Target, a haloacid dehalogenase-like hydrolase from Lachnospiraceae: MQEKLKKIKVLFGDVDNTLLCLKMYNEAGKRIVGFEDANDWLKYNINNNAYIKCQAPRGVKNLIDDLHFNQGVKIYGLTECSNSFEYNSKYNRLRECYPGVFEHHGDLISTESRHKKVLIMKMIAERDGYNMDEIMFIDDSYTEIMEAFGAGILSMHTTEVMERFMK

Starting design, a 76-residue minibinder: SLRLISITNPDGTISTEKEDTDVLKNGIVDFDDIFGGEDDEMTPEQFESATKQLKFASKADDLAKSKGKTLIFKKI

In silico complex, binder last:
């Protein structure tokens, strides 16, 4: 693992429950862990801004800060946003939680649909001249992780990032 | 910028199927143009424009995946 990390020049990270730990509460003050209906999510986020109180998980922040500031790794958020409000909310909170890491809107990339993250990573690799063994991907979806792993990308589930980098 | 230049068969040859060659038209993507905005928040119009180019790439990706083929992009 350490030898593979030394080769990394770019990292793409999912936002929801990866770069940012969502903290959502209902009207009774009880924790909300998810929504079954996408319309309920959109309504909640517009009314409450789900990102304003979320925080970077410590293990993820340790990894991101180490790669970016000590190894010069370029960091992208790679996420699905339904609208400009969600995009802006994520971007603004990422700037607050990761000072000096997310500095331009191009540092947060929104996909149009699920399962397009490998497509985006390969396009950026072609644009910037990255080899596949220079790319790292972190996400809390095992199906997204399996796709990136199958493409030859160093892929790590959020729980593994926390296990390895909490210190 | 990137241009989608081919859809490639599993054997490495370039596909000549009409459906595959039709998706190559106007296949330019520029991530700096899409999300390279400045300090202000994105408007709904800017966000829609920023993701517009990716709709083409996404459709081409869906087509290639459905046939077990691959996309080739090149920097321009």
């Amino acid at each position: 693992m350490q030898e593979k990390l030394k080769k990394i020049k770019v990292l793409f990270g999912d936002v929801d429950n990866t770069l940012l730990c969502l903290k959502m509460y209902n009207e009774a003050g009880k924790r909300i862990v998810g929504f079954e209906d996408a319309n309920d999510w959109l309504k909640y986020n517009i009314n409450n801004n789900a990102y304003i109180k979320c925080q970077a998980p410590r293990g993820v922040k340790n990894l991101i800060d180490d790669l970016h500031f000590n190894q010069g790794v370029k960091i992208y958020g790679l996420t699905e946003c339904s609208n400009s409000f969600e995009y802006n909310s994520k971007y603004n909170r990422l700037r607050e939680c990761y000072p000096g890491v997310f500095e331009h809107h191009g540092d947060l990339i929104s996909t149009e649909s699920r399962h397009k993250k490998v497509l985006i990573m390969k396009m950026i690799a072609e644009r910037d001249g990255y080899n596949m063994d220079e790319i790292m991907f972190i996400d809390d979806s095992y199906t997204e992780i399996m796709e990136a792993f199958g493409a030859g990308i160093l892929s790590m589930h959020t729980t593994e990032v926390m296990e390895r980098f909490m210190k | 910028s990137l241009r989608l230049i081919s859809i490639t068969n599993p054997d490495g040859t370039i596909s000549t199927e009409k459906e595959d060659t039709d998706v190559l038209k106007n296949g330019i993507v520029d991530f700096d143009d899409i999300f390279g905005g400045e300090d202000d928040e994105m408007t709904p119009e800017q966000f829609e424009s920023a993701t517009k180019q990716l709709k083409f790439a996404s459709k081409a990706d869906d087509l290639a995946k459905s046939k077990g083929k691959t996309l080739i992009f090149k920097k321009i």

The site has a hydrophobic patch at target Leu119, Ile120, Met123 and Ile124, flanked by the charged Glu112, Lys116, Glu126 and Arg127. Binder Phe31, Phe35, Leu54 and Phe73 cover this patch, while binder Phe47 and a preceding loop meet a second surface around target Ser84, Tyr87 and Asn88. All structures and binding changes here are computed, not measured. Each variant is made from, and compared with, the best design so far, called the parent.

The first variant, K65E, has higher predicted affinity. Lys65, in the binder's third helix, lies close to target Lys116, like charge against like. Glutamate replaces that repulsion with a salt bridge, which probably explains the gain. This variant becomes the parent.

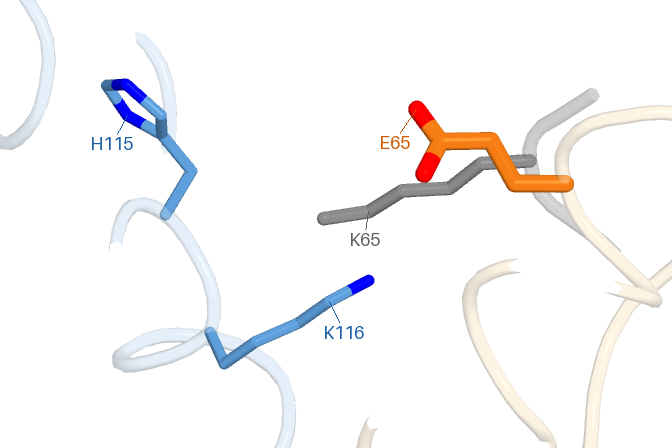
Close-up of K65E near target His115 and Lys116, with the old side chain gray, the new one orange and target residues blue. Throughout, dashed lines are the polar contacts of just the one model drawn; the discussion ignores those that don't recur across predictions.

With I14V/T51N/E65K/I72T, the modelled interface improves. Binder Thr51, in the third helix, has no steady contact, whereas Asn51 packs against target Glu112 and hydrogen bonds to it, as an amide can to a carboxylate. Binder positions 14 and 72 stay clear of the target, and restoring Lys65 gives up the new salt bridge. Elsewhere, binder Phe35 gains packing on target Ile120, Met123 and Ile124, while binder Leu2 loses its contacts. No single substitution can be credited, and all four are carried forward.

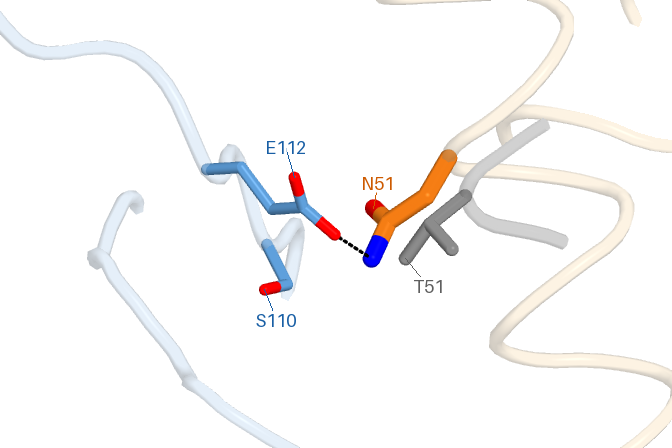
Close-up of T51N with target Ser110 and Glu112.

D40E/E41Q leaves predicted affinity about the same. In the binder's loop, Glu40 only grazes the target, as Asp40 does. Gln41 keeps the packing on target Asn88 and adds hydrogen bonds to target Asn88 and Asn92. Such exposed bonds may merely replace bonds to water. The parent stays.

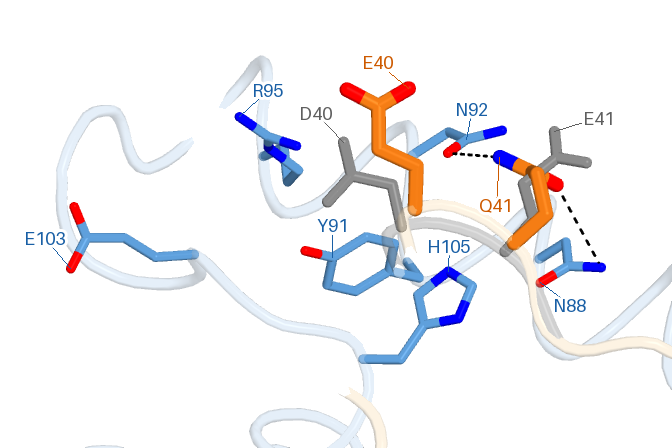
Close-up of D40E and E41Q with target Asn88, Tyr91, Asn92, Arg95 and His105.

G37H/D39T/D40L/K55H is far less likely to bind, by the model, and has no reliable pose. In the parent, binder Gly37 and Asp40 brush target His105, Asp39 hydrogen bonds to it through the backbone, and Lys55 forms a salt bridge with target Glu112. Losing the flexible glycine could reshape the loop, and a mostly neutral histidine is a poor stand-in for lysine, but these effects cannot be separated.

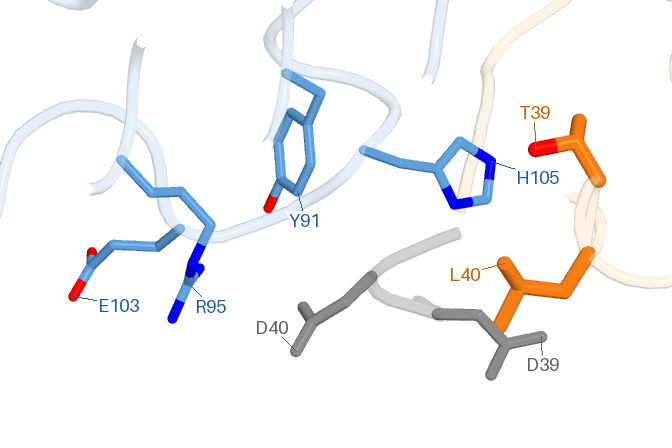
Close-up of D40L and D39T, laid onto the parent's pose, with target Tyr91, Arg95, Glu103 and His105.

L4K/V23L is predicted to strengthen binding. Binder position 4 lies in the first strand and position 23 in the first helix, and neither has a steady target contact before or after. Contacts do not explain the gain, although leucine's greater helix propensity might help the binder fold. Both substitutions join the parent.

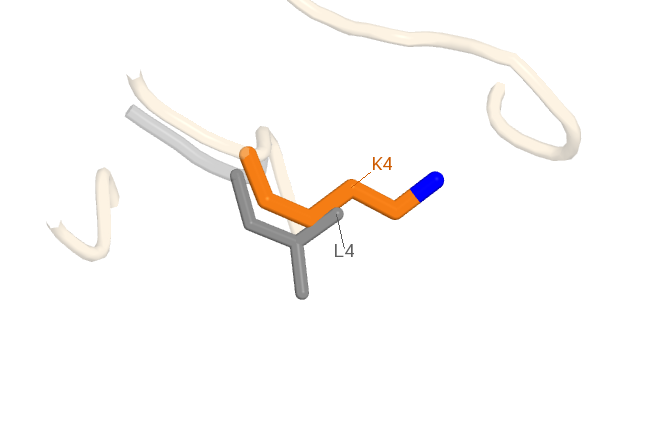
Close-up of L4K, with no target residue near enough to be drawn.

F47S lowers predicted affinity sharply, and the model cannot place the binder with confidence. Phe47, in the binder's third helix, packs against target Cys81, Ser82, Asn83, Ser84 and Tyr87. A small, polar serine cannot fill the ring's space. Because it is the only substitution, this variant points to Phe47 as an anchor.

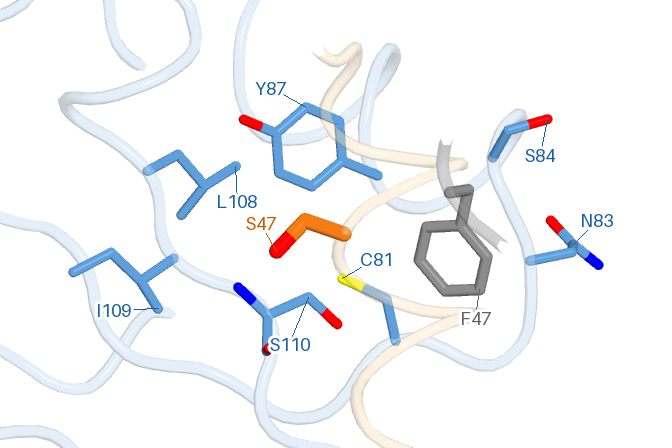
Close-up of F47S, laid onto the parent's pose, with target Cys81, Asn83, Ser84, Tyr87 and Ile109.

I28V/P44D/N51T/Q53N is computed to be strongly unfavorable, again without a dependable pose. Binder Ile28 and Gln53 have no steady target contact. Binder Pro44 just reaches target Ser84, and in the current parent Asn51 only skims target Glu112. Such light contacts hardly account for the loss, which may instead reflect a disturbed third helix, where three of the substitutions fall.

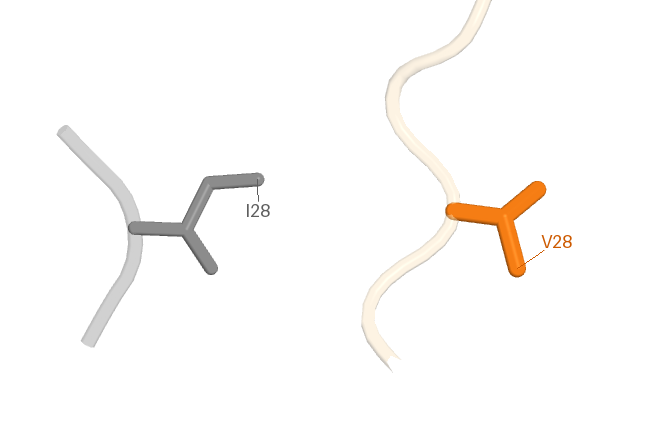
Close-up of I28V, laid onto the parent's pose, with no target residue in range.

M42F/A57K is predicted to weaken binding greatly and yields no trustworthy pose. In the parent's loop, Met42 packs on target Tyr87 and makes a backbone hydrogen bond to target Asn88, while binder Ala57 sits at the edge of target Leu119. A rigid ring may not fit where flexible methionine does, or a long, charged lysine may crowd the hydrophobic patch. Either could be responsible.

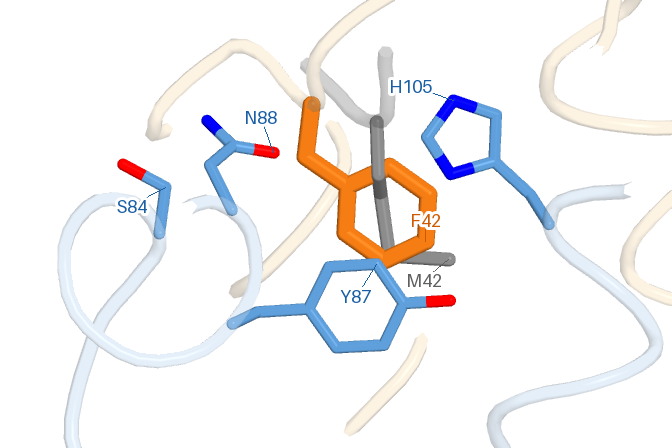
Close-up of M42F with target Ser84, Tyr87, Asn88 and His105.

With T43S/P44A, the modelled interface neither improves nor deteriorates. These binder positions lie where the loop enters the third helix, and both touch target Ser84 only lightly before and after. The smaller side chains apparently give up little, and the parent is retained.

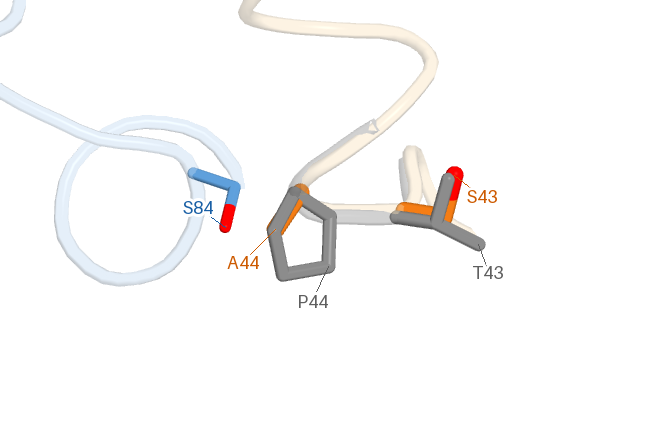
Close-up of T43S and P44A with target Ser84.

E17D/K18P is computed to be neutral. Both positions lie around the start of the binder's first helix and have no steady target contact in either design. Proline is often tolerated in a helix's first turn, which may be why it costs nothing evident here.

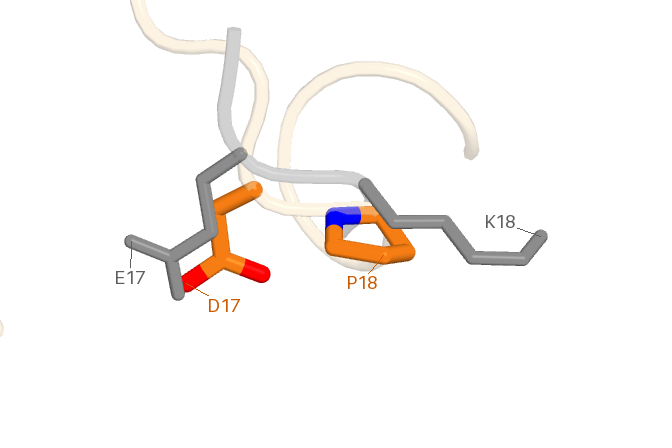
Close-up of E17D and K18P, with no target residue near enough to be drawn.

With R3Q/I34V/F35L/F47Y, the modelled interface deteriorates severely. Binder position 3 loses its slight contact with target Glu126 and Arg127, while Val34 grazes target Met123 as Ile34 does. Leu35 keeps target Met123 and Ile124 but exchanges Ile109 for Arg127. Tyr47 hydrogen bonds to target Glu112 and the backbone of Cys81 and Asn83, yet no longer packs on Cys81 or Ser82. Binder Ser58 also loses its hydrogen bond to target Glu112, and binder Glu48 approaches that like charge. The new polar bonds seem not to compensate for altered packing, though the blame cannot be assigned to one substitution.

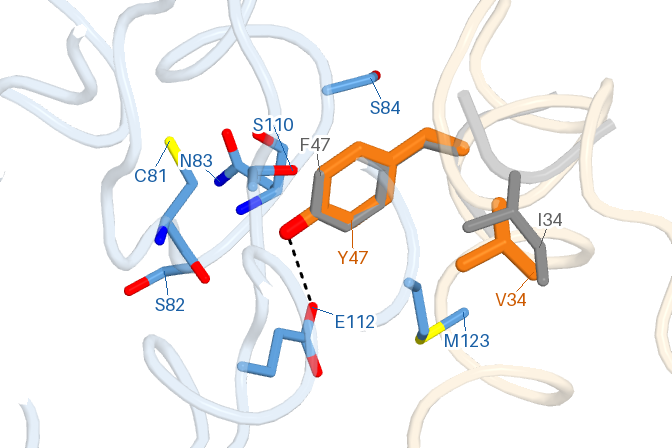
Close-up of F47Y and I34V with target Cys81, Ser82, Asn83, Ser84, Glu112 and Met123.

K18P/T43S makes no clear difference to predicted affinity. Binder Pro18 remains away from the target and Ser43 keeps a marginal contact with target Ser84, consistent with the earlier variants carrying these substitutions.

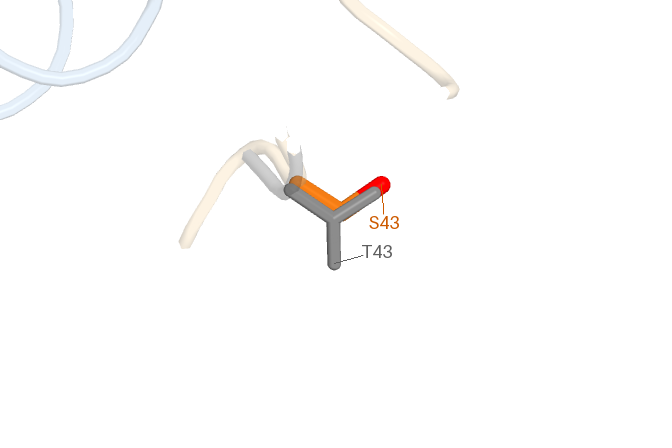
Close-up of T43S from K18P/T43S, with no target residue drawn.

T43S/I76V is about as likely to bind as the parent, by the model. Binder Ser43 again skims target Ser84. Position 76, the binder's C-terminus, has no steady target contact with either side chain, so there is little to lose.

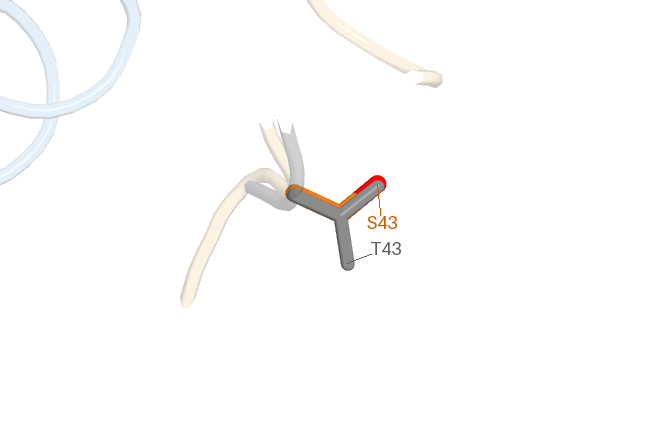
Close-up of T43S from T43S/I76V, with no target residue drawn.

P44A alone is computed to be neutral. Alanine keeps the light contact with target Ser84, suggesting that the binder does not need a proline ring to start its third helix. Loss of that ring is therefore unlikely, by itself, to explain the earlier result with P44D.

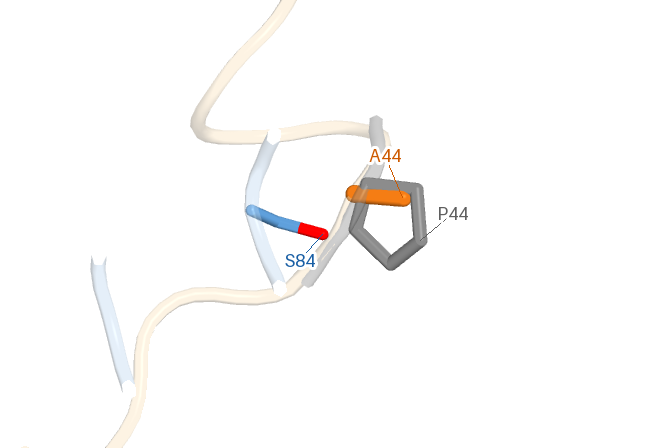
Close-up of P44A with target Ser84.

For D61E/F73W, predicted affinity is lower. Binder Glu61 still packs on target Leu119 but lacks the salt bridge that the shorter Asp61 makes with target Lys116. In the binder's third strand, the bulkier Trp73 keeps target Met123 but trades Leu119 for the polar Glu126. Around target Glu112, binder Asn51 and Lys55 gain interactions while Ser58 loses one. The lost salt bridge and displaced ring are both plausible causes, and the parent stays.

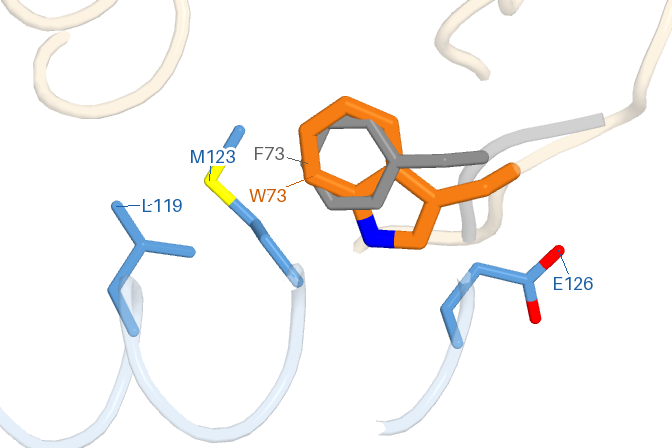
Close-up of F73W with target Leu119, Met123 and Glu126.

T43S alone leaves the modelled interface essentially unchanged. Serine keeps the hydroxyl and the faint contact with target Ser84, so the methyl group of binder Thr43 appears dispensable.

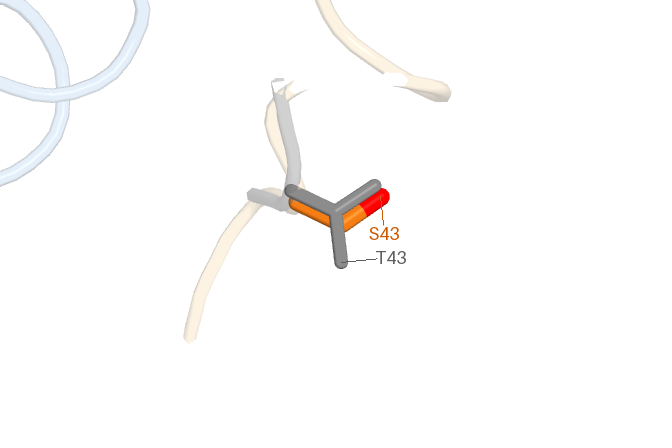
Close-up of T43S, with no target residue near enough to be drawn.

R3Q/E41K is computed to be unfavorable. Binder Gln3 loses the glancing contact of Arg3 with target Glu126 and Arg127. Binder Glu41 packs on target Asn88, whereas Lys41 only brushes target Asn88 and His105. The earlier variant with Gln41 kept that packing and held level, so losing it may matter, but R3Q could also contribute.

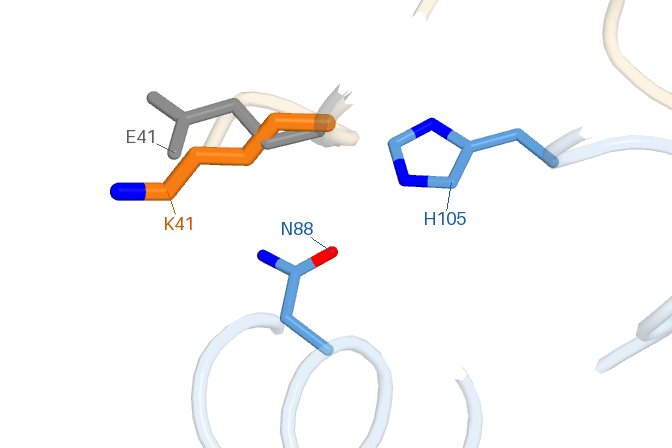
Close-up of E41K with target Asn88 and His105.

The best design overall carries L4K/I14V/V23L/T51N/I72T relative to the start, with position 65 back at lysine. Its predicted affinity is far higher than the starting design's, and its interface is modelled with confidence.

Final design: SLRKISITNPDGTVSTEKEDTDLLKNGIVDFDDIFGGEDDEMTPEQFESANKQLKFASKADDLAKSKGKTLTFKKI

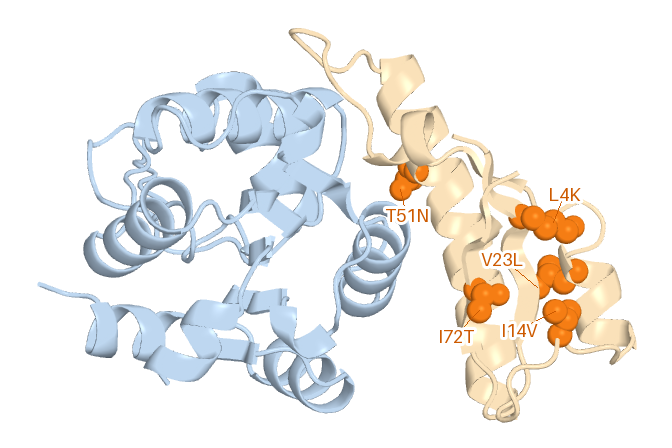
The final complex, with the target pale blue, the binder pale orange and side chains that differ from the start as orange spheres.

Against this target, the predictions favor hydrophobic packing on two surfaces. Binder Phe47 against target Cys81 to Ser84 and Tyr87 has the clearest support, with flexible Met42 also on Tyr87. Binder Phe31, Phe35, Leu54 and Phe73 cover the patch around target Met123. Polar residues secure the edges: binder Asp61 and Asp62 pair with target Lys116, Lys55 and Ser58 meet target Glu112, Glu41 rests on target Asn88, and the Asp39 backbone bonds to target His105. Glutamate at binder position 65 is favorable in the starting design, though untested in the final one.

The predictions argue against a small polar residue at binder position 47. With less certainty, since the substitutions come in groups, they disfavor replacing the phenylalanines at 35, 47 and 73, remodelling the loop from 37 to 42, lengthening Asp61, or placing lysine at 41 or 57. Binder positions 17, 18, 43, 44 and 76 tolerate some substitutions without benefit. Extra hydrogen bonds do not guarantee higher predicted affinity, while changes away from the interface can raise it.